The target is bacterial phosphopantetheine adenylyltransferase: MGKVAIYPGAFDPLTYGHIDIVERALEIFDKVILAIAHDAEKKSLFTMEERVEMAKLIFKDNPHLIVDSFKGLLVTYVEKTNAKVLLRGLRATSDFEYEFHMASMNRSLSTHLDTLFMMTSKDYFFVSSRTIKQVAKLGGTVEGLVPDLVARRLKAKFKLPVSKKRLIGWED

The starting nanobody, numbered sequentially along its chain, is: QVQLVESGGGLVQAGGSLRLSCAASGSDLDIIVMGWYRQAPGKQRELVAAIYRDGTAFYADSVKGRFTLSRDNAKNTVYLQMNSLKPEDTAVYYCNVITREEYWGQGTQVTVSS

The two are predicted to dock like this:
């Protein structure tokens, strides 16, 4: 079936947990749109432009993964399309209540759209972007948990001096 | 709805060049990716090249260095410059456009004679 699924998220940064979900989804769907959400509160480590660039580089050899970005509500993003499936990844059980609540709050979210929850493999069960950022900030290794590109960008982000002349997000 | 108009196919001798174009039209177009697939007789349709709005492009290994994909965002048009054509490039070429849905052109024949 020539169908497209949408995988929305912050992807700040992209991890092997996310990549695992994409790869498994591509066994079912012809294409997956990795829809990177803008962080209006500026709490993300990487700008939207940085996250889009990293995703395009990571998936440069997989044309079935399409990178896109959006601002505002996910429901607004999907209303412009006949998209049939949203993908959400689940790690440890702590994410399920939040994800189920979000789906329940937006009951109208699924009038023409189903949400498919996919469990990460056991190899990435404890991998989250938040945990990855915490480990990298403290100087720990994230090898094997994120692509090498992401690991290098994390090191650069935390080792570069922050000065008043160069503000994170300002120059981007 | 998105409508796709393809042009530029035809017959060419090996070593020659062709330029394909595909113009997308419709209201409120939000095109993420434009590109070309091809299908030779008896083979599966394969991606040839695809390009994002910012110019980031993918090329199949079989066409790298010979084909160049470009995109005019103002006209919602994608161009495939095909140089150094070989007989194995013979196929029907399909325009492909991704707007969060997938759209296909009707196809244009490219035939490369030896």

Nothing here is measured in a laboratory; all structures and effects on binding are computed predictions.

Q: The starting design is our first template. In its CDR3, E102 lies against target K31 and forms a salt bridge with it. What does E102S do?

A: Predicted affinity falls sharply, and the template stays. The mutant cannot be placed reliably on the target. Serine is short and neutral, so it probably cannot replace the pairing of a carboxylate with the lysine.

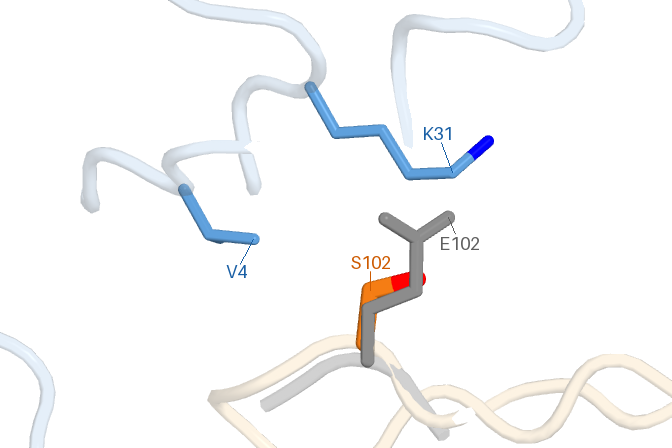
E102S near target V4 and K31, with the old side chain gray, the new one orange and target residues blue. Throughout, dashed lines are the polar contacts of just the one model drawn; only those that persist from model to model count as bonds in the text.

Q: Nearby, binder R100 touches target I33, Y77 and T81, hydrogen-bonds to Y77 and, through its backbone, to T81. It forms a salt bridge with target D68 but sits near the like charge of K80. How does R100N fare?

A: It greatly underperforms in silico and is dropped. No dependable binding geometry emerges. Asparagine plausibly gives up arginine's long reach while still leaving a polar side chain to be accommodated.

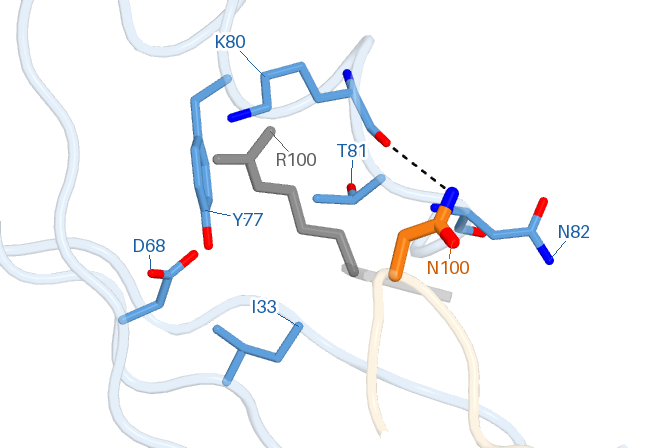
R100N among target I33, D68, Y77, K80 and T81.

Q: In CDR2, D54 makes a salt bridge with target K56. What follows from D54Q?

A: The mutation is predicted to diminish binding severely, so D54 remains. The mutant's placement is uncertain, but the likely cause is charge: an amide can hydrogen-bond to lysine, yet cannot form an ion pair with it.

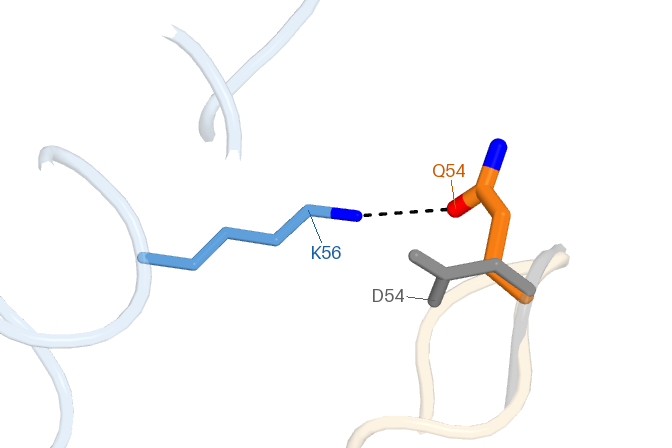
D54Q beside target K56.

Q: E101, in CDR3, rests against target T81 and N82 and hydrogen-bonds to both the backbone and side chain of N82. What if E101R reverses its charge?

A: The result is inferior by the score and is not kept. Arginine still touches T81 but loses N82. Binder R100 gains a hydrogen bond to the target S69 backbone, while binder I32, R100 and E102 lose packing against target I66, I33 and K31, respectively. Arginine's side chain donates hydrogen bonds, whereas N82 seems to want an acceptor.

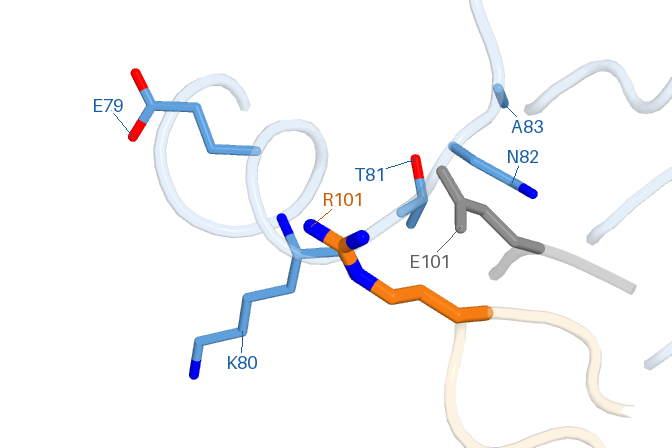
E101R alongside target K80, T81 and N82.

Q: Binder T56, in CDR2, only grazes target K56. Does T56N matter?

A: It outperforms the template in silico and replaces it. Asparagine makes equally marginal contact with the lysine, and binder R100 loses its packing against target I33. These contacts do not explain the gain.

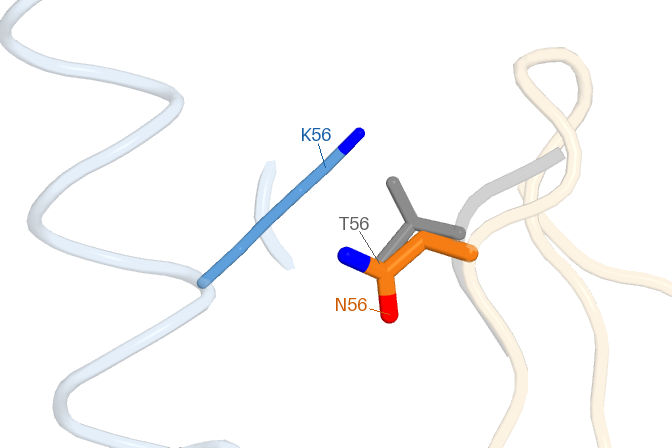
Binder mutation T56N next to target K56.

Q: Y52, also in CDR2, leans on target K56 and V67 and hydrogen-bonds to the V67 backbone. What happens when Y52F removes its hydroxyl?

A: Predicted affinity drops steeply, and tyrosine stays. The modelled complex is too uncertain to read contacts from. Since the ring is preserved, we can infer that this site favors a polar group near the target's strand backbone.

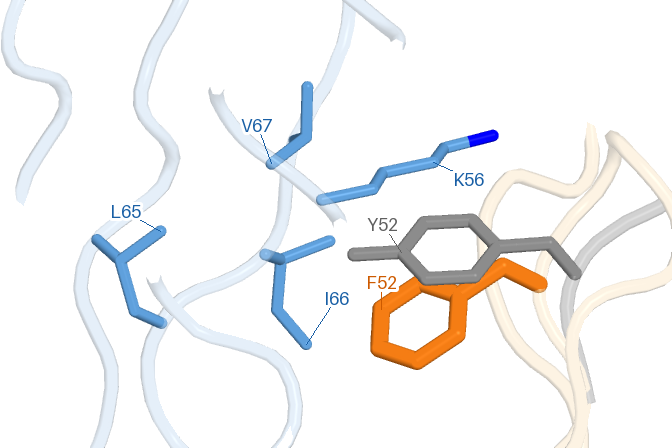
Y52F, laid onto the template's pose, with target K56, I66 and V67.

Q: In the present template, binder R100 lies against target Y77 and T81. What comes of R100G, which removes the side chain altogether?

A: It is predicted to boost binding, and the template now carries T56N and R100G. The nanobody shifts, with G100 making a backbone-to-backbone hydrogen bond to target T81. In CDR1, L29 meets target N82, and binder D30 settles against target K80, their backbones hydrogen-bonded. In exchange, binder I32 leaves target I66, binder F58 leaves target P63, and binder Y52 loses its hydrogen bond to target V67. Glycine's small size and flexibility may let the loops approach the end of the target helix in a way that asparagine does not.

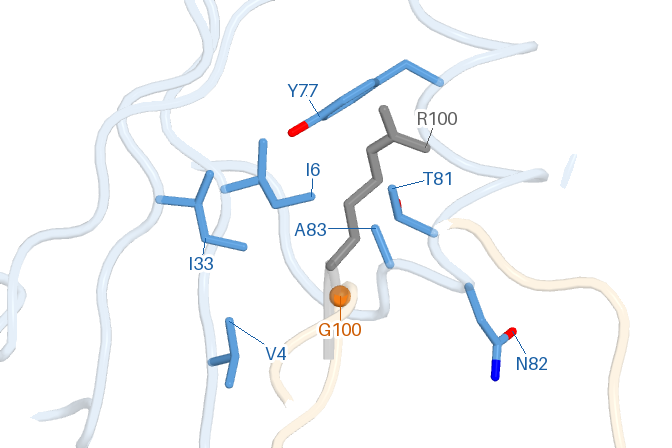
R100G with target I33, Y77, T81 and N82.

Q: I98, in CDR3, sits against target K31 and I66. What is the effect of trimming it by one carbon with I98V?

A: The two designs are about level by the score, so the template keeps isoleucine. Valine reaches the same target residues, suggesting that either branched hydrophobic side chain fills the space adequately.

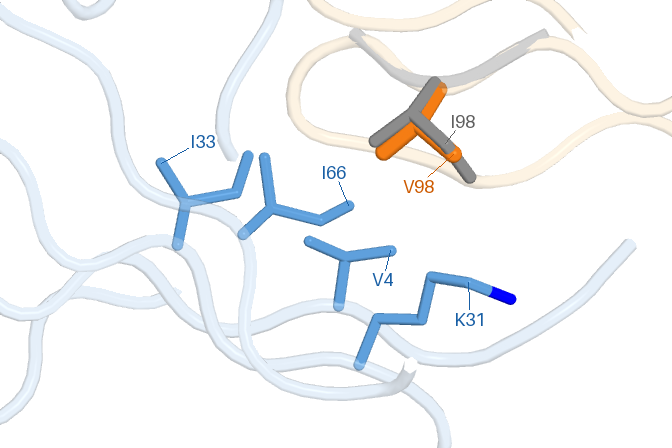
I98V facing target V4, K31, I33 and I66.

Q: Binder N56 still just brushes target K56. With G100 in place, what does the reversion N56T do?

A: Predicted affinity is essentially unchanged, and N56 is retained. Threonine now hydrogen-bonds to the lysine, to no evident benefit. The earlier advantage of asparagine may depend on the pose before the shift.

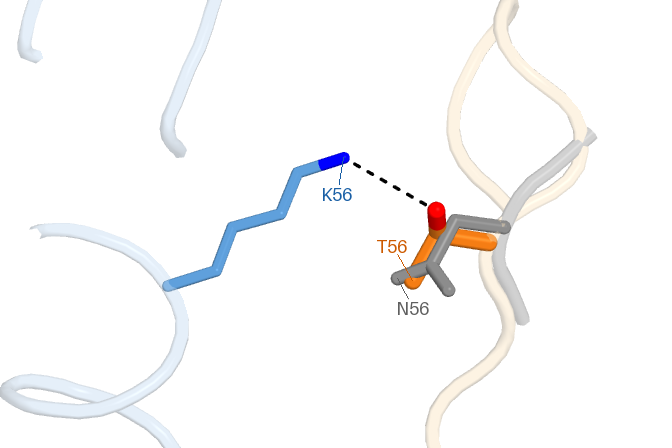
Binder mutation N56T beside target K56.

Q: Binder Y52 now contacts target K56, I66 and V67 without its hydrogen bond. How does Y52L compare?

A: It is far inferior by the score and is discarded. The prediction settles on no trustworthy arrangement. Leucine has neither a flat ring nor a polar group, and, as with phenylalanine, hydrophobicity alone appears insufficient.

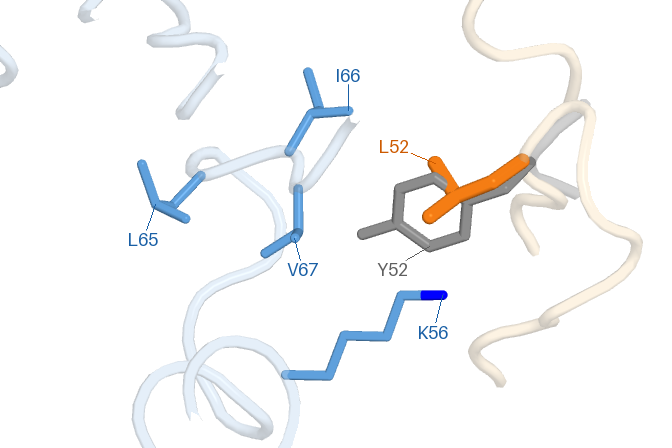
Y52L near target K56, L65, I66 and V67.

Q: Binder E101 now touches target M1 and K84 and hydrogen-bonds to N82. What does neutralizing it with E101Q change?

A: Very little in silico, and the template keeps E101. Glutamine loses M1, stays against K84 and hydrogen-bonds to the N82 backbone. Taken with the arginine round, this suggests that bonding to N82 matters more than negative charge.

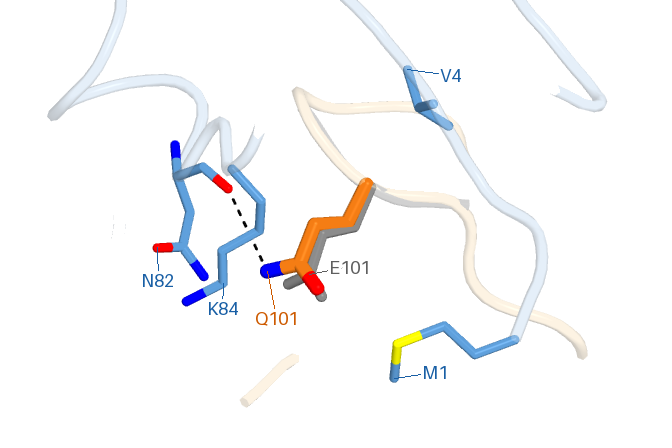
E101Q among target M1, V4, N82 and K84.

Q: Binder E102 lies against target G2 and K31, keeping its salt bridge to K31 but sitting near the like charge of target D30. Where does E102A leave the design?

A: Far below the template in predicted affinity, so glutamate stays. The alanine mutant has no well-defined position on the target. Any relief from repulsion is apparently outweighed by losing the salt bridge.

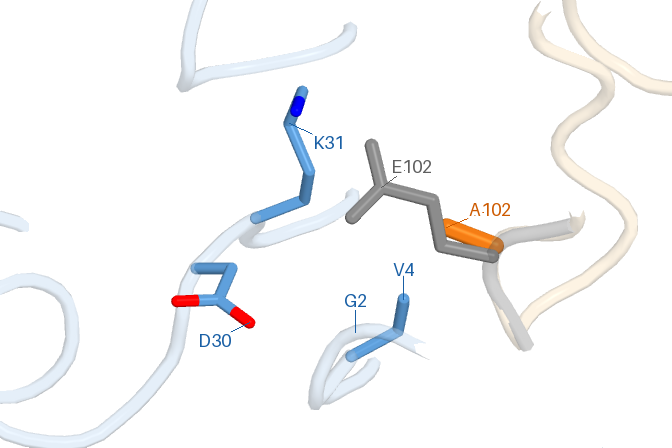
E102A, laid onto the template's pose, with target G2, D30 and K31.

Q: Suppose the same glutamate, beside target G2 and K31, gives way to a large aromatic side chain. How does E102W do?

A: It underperforms heavily in silico and is set aside. Tryptophan does make contact with target G2, D30 and K31, but it cannot form a salt bridge. Serine, alanine and tryptophan together point to charge as the requirement here.

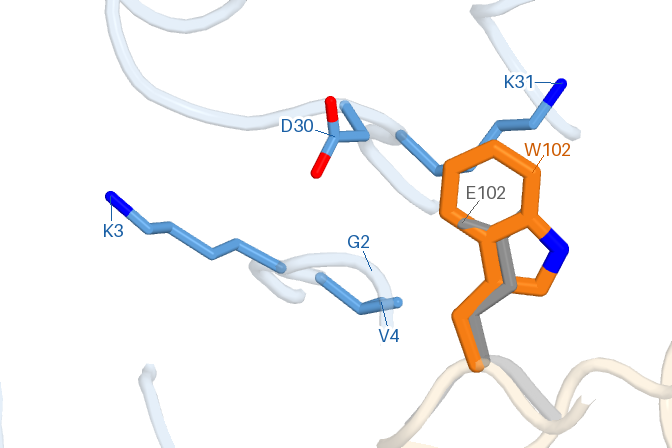
E102W against target G2, K3, D30 and K31.

Q: Back in CDR2, Y52I puts a beta-branched side chain where tyrosine meets target K56, I66 and V67. What is the result?

A: Binding is predicted to diminish greatly, leaving the template as it is. No reliable contacts can be assigned. Isoleucine, like leucine and phenylalanine, offers no side-chain hydrogen bonding, which may be their shared weakness.

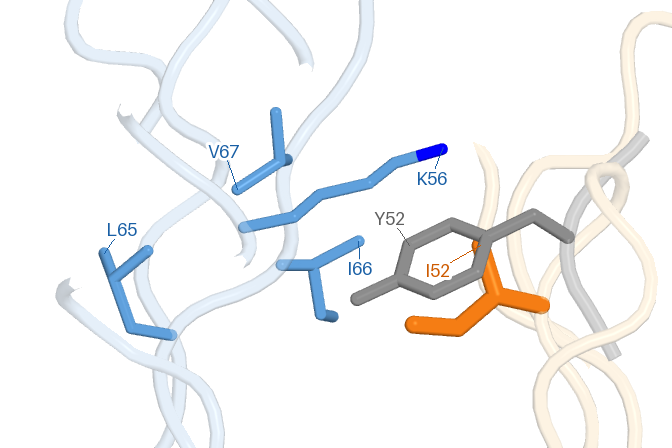
Y52I beside target K56, L65, I66 and V67.

Q: Binder G100 meets target T81 through a hydrogen bond between backbones. What happens with G100F?

A: Predicted affinity falls a long way, and glycine is kept. The binding mode becomes uncertain. Although hydrophobic target residues lie nearby, a bulky ring probably obstructs the close approach that glycine allows.

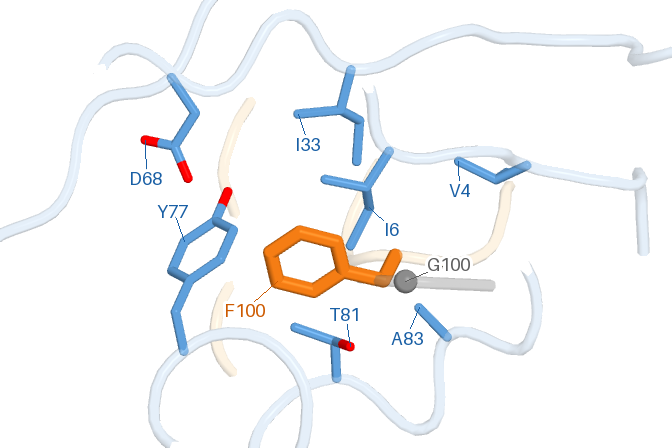
G100F among target V4, I6, I33, Y77 and T81.

Q: In CDR1, I32 nestles against target I33, D68 and T81. What does a negative charge do there, as in I32E?

A: The mutant is markedly inferior by the score and is not carried forward. Its placement is unresolved. Glutamate would likely sacrifice nonpolar packing and be repelled by target D68.

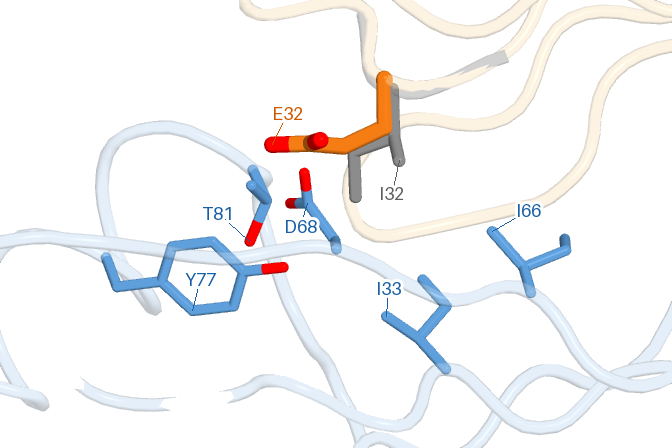
I32E, laid onto the template's pose, with target I33, D68 and T81.

Q: Y52H places an imidazole ring where the binder's tyrosine touches target K56, I66 and V67. How does this round turn out?

A: The mutant outperforms the template in silico and takes its place. H52 restores the hydrogen bond to the V67 backbone, and both touches and hydrogen-bonds to target D68. Binder F58 returns to target P63, while binder E102 loses packing against target K31 but keeps the salt bridge. A compact polar ring seems to suit this strand better than tyrosine or the nonpolar replacements.

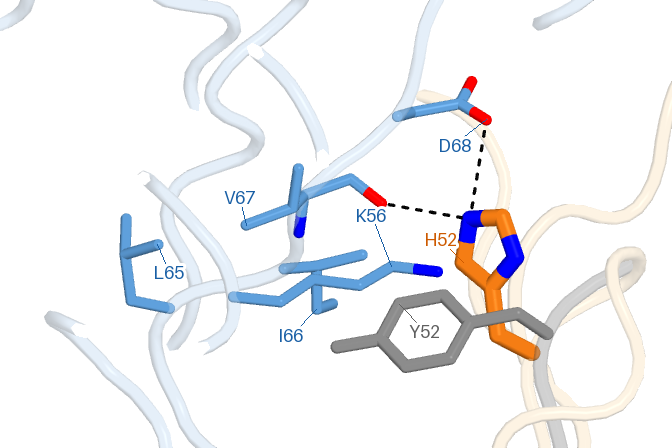
Y52H with target K56, I66, V67 and D68.

Q: Binder G100 remains bonded, backbone to backbone, to target T81. What does G100E bring?

A: A large fall in predicted affinity, so the template is unchanged. No credible pose is found. Like phenylalanine, glutamate may crowd a closely fitted backbone, with the added cost of partly burying a charge.

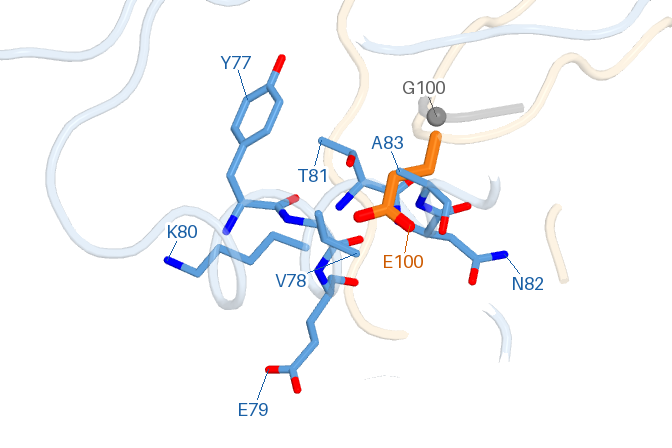
G100E, laid onto the template's pose, with target Y77, K80, T81 and N82.

The best design overall carries Y52H, T56N and R100G. It is far superior to the start by the score, and its interface is predicted with confidence. Its sequence is: QVQLVESGGGLVQAGGSLRLSCAASGSDLDIIVMGWYRQAPGKQRELVAAIHRDGNAFYADSVKGRFTLSRDNAKNTVYLQMNSLKPEDTAVYYCNVITGEEYWGQGTQVTVSS

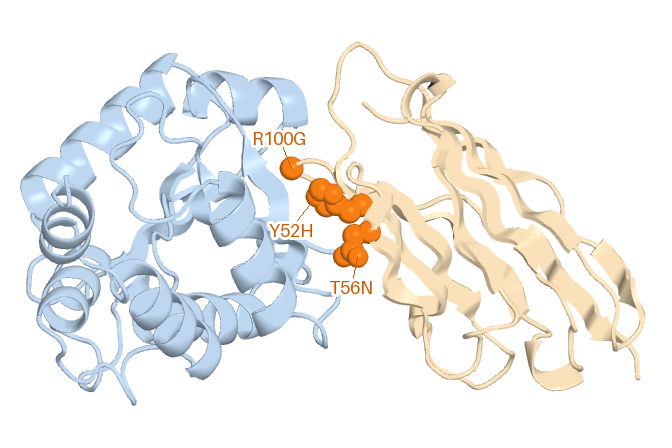
The whole final complex, with the target pale blue, the binder pale orange and the side chains that differ from the start as orange spheres.

What, then, does this target want from a binder? The predictions favor acidic side chains at binder positions 54 and 102, paired with target K56 and K31. At 52 they favor a polar ring, best of all histidine, bonded to the target strand at V67 and D68, where binder R53 adds a salt bridge to D68. At 100 they favor glycine, which appears to let CDR3 and CDR1 engage the target backbone at K80 and T81.

Around these, the modelled interface uses nonpolar side chains: binder I32 against target D68 and T81, binder V33 and I98 against target I66, and binder L47 and F58 against target P63. Valine serves about as well at 98, position 101 accepts glutamate or glutamine to bond with target N82, and 56 takes asparagine or threonine once G100 is present. The predictions disfavor removing the charge at 54 or 102, a purely nonpolar residue at 52, glutamate at 32, arginine at 101, and asparagine, phenylalanine or glutamate at 100.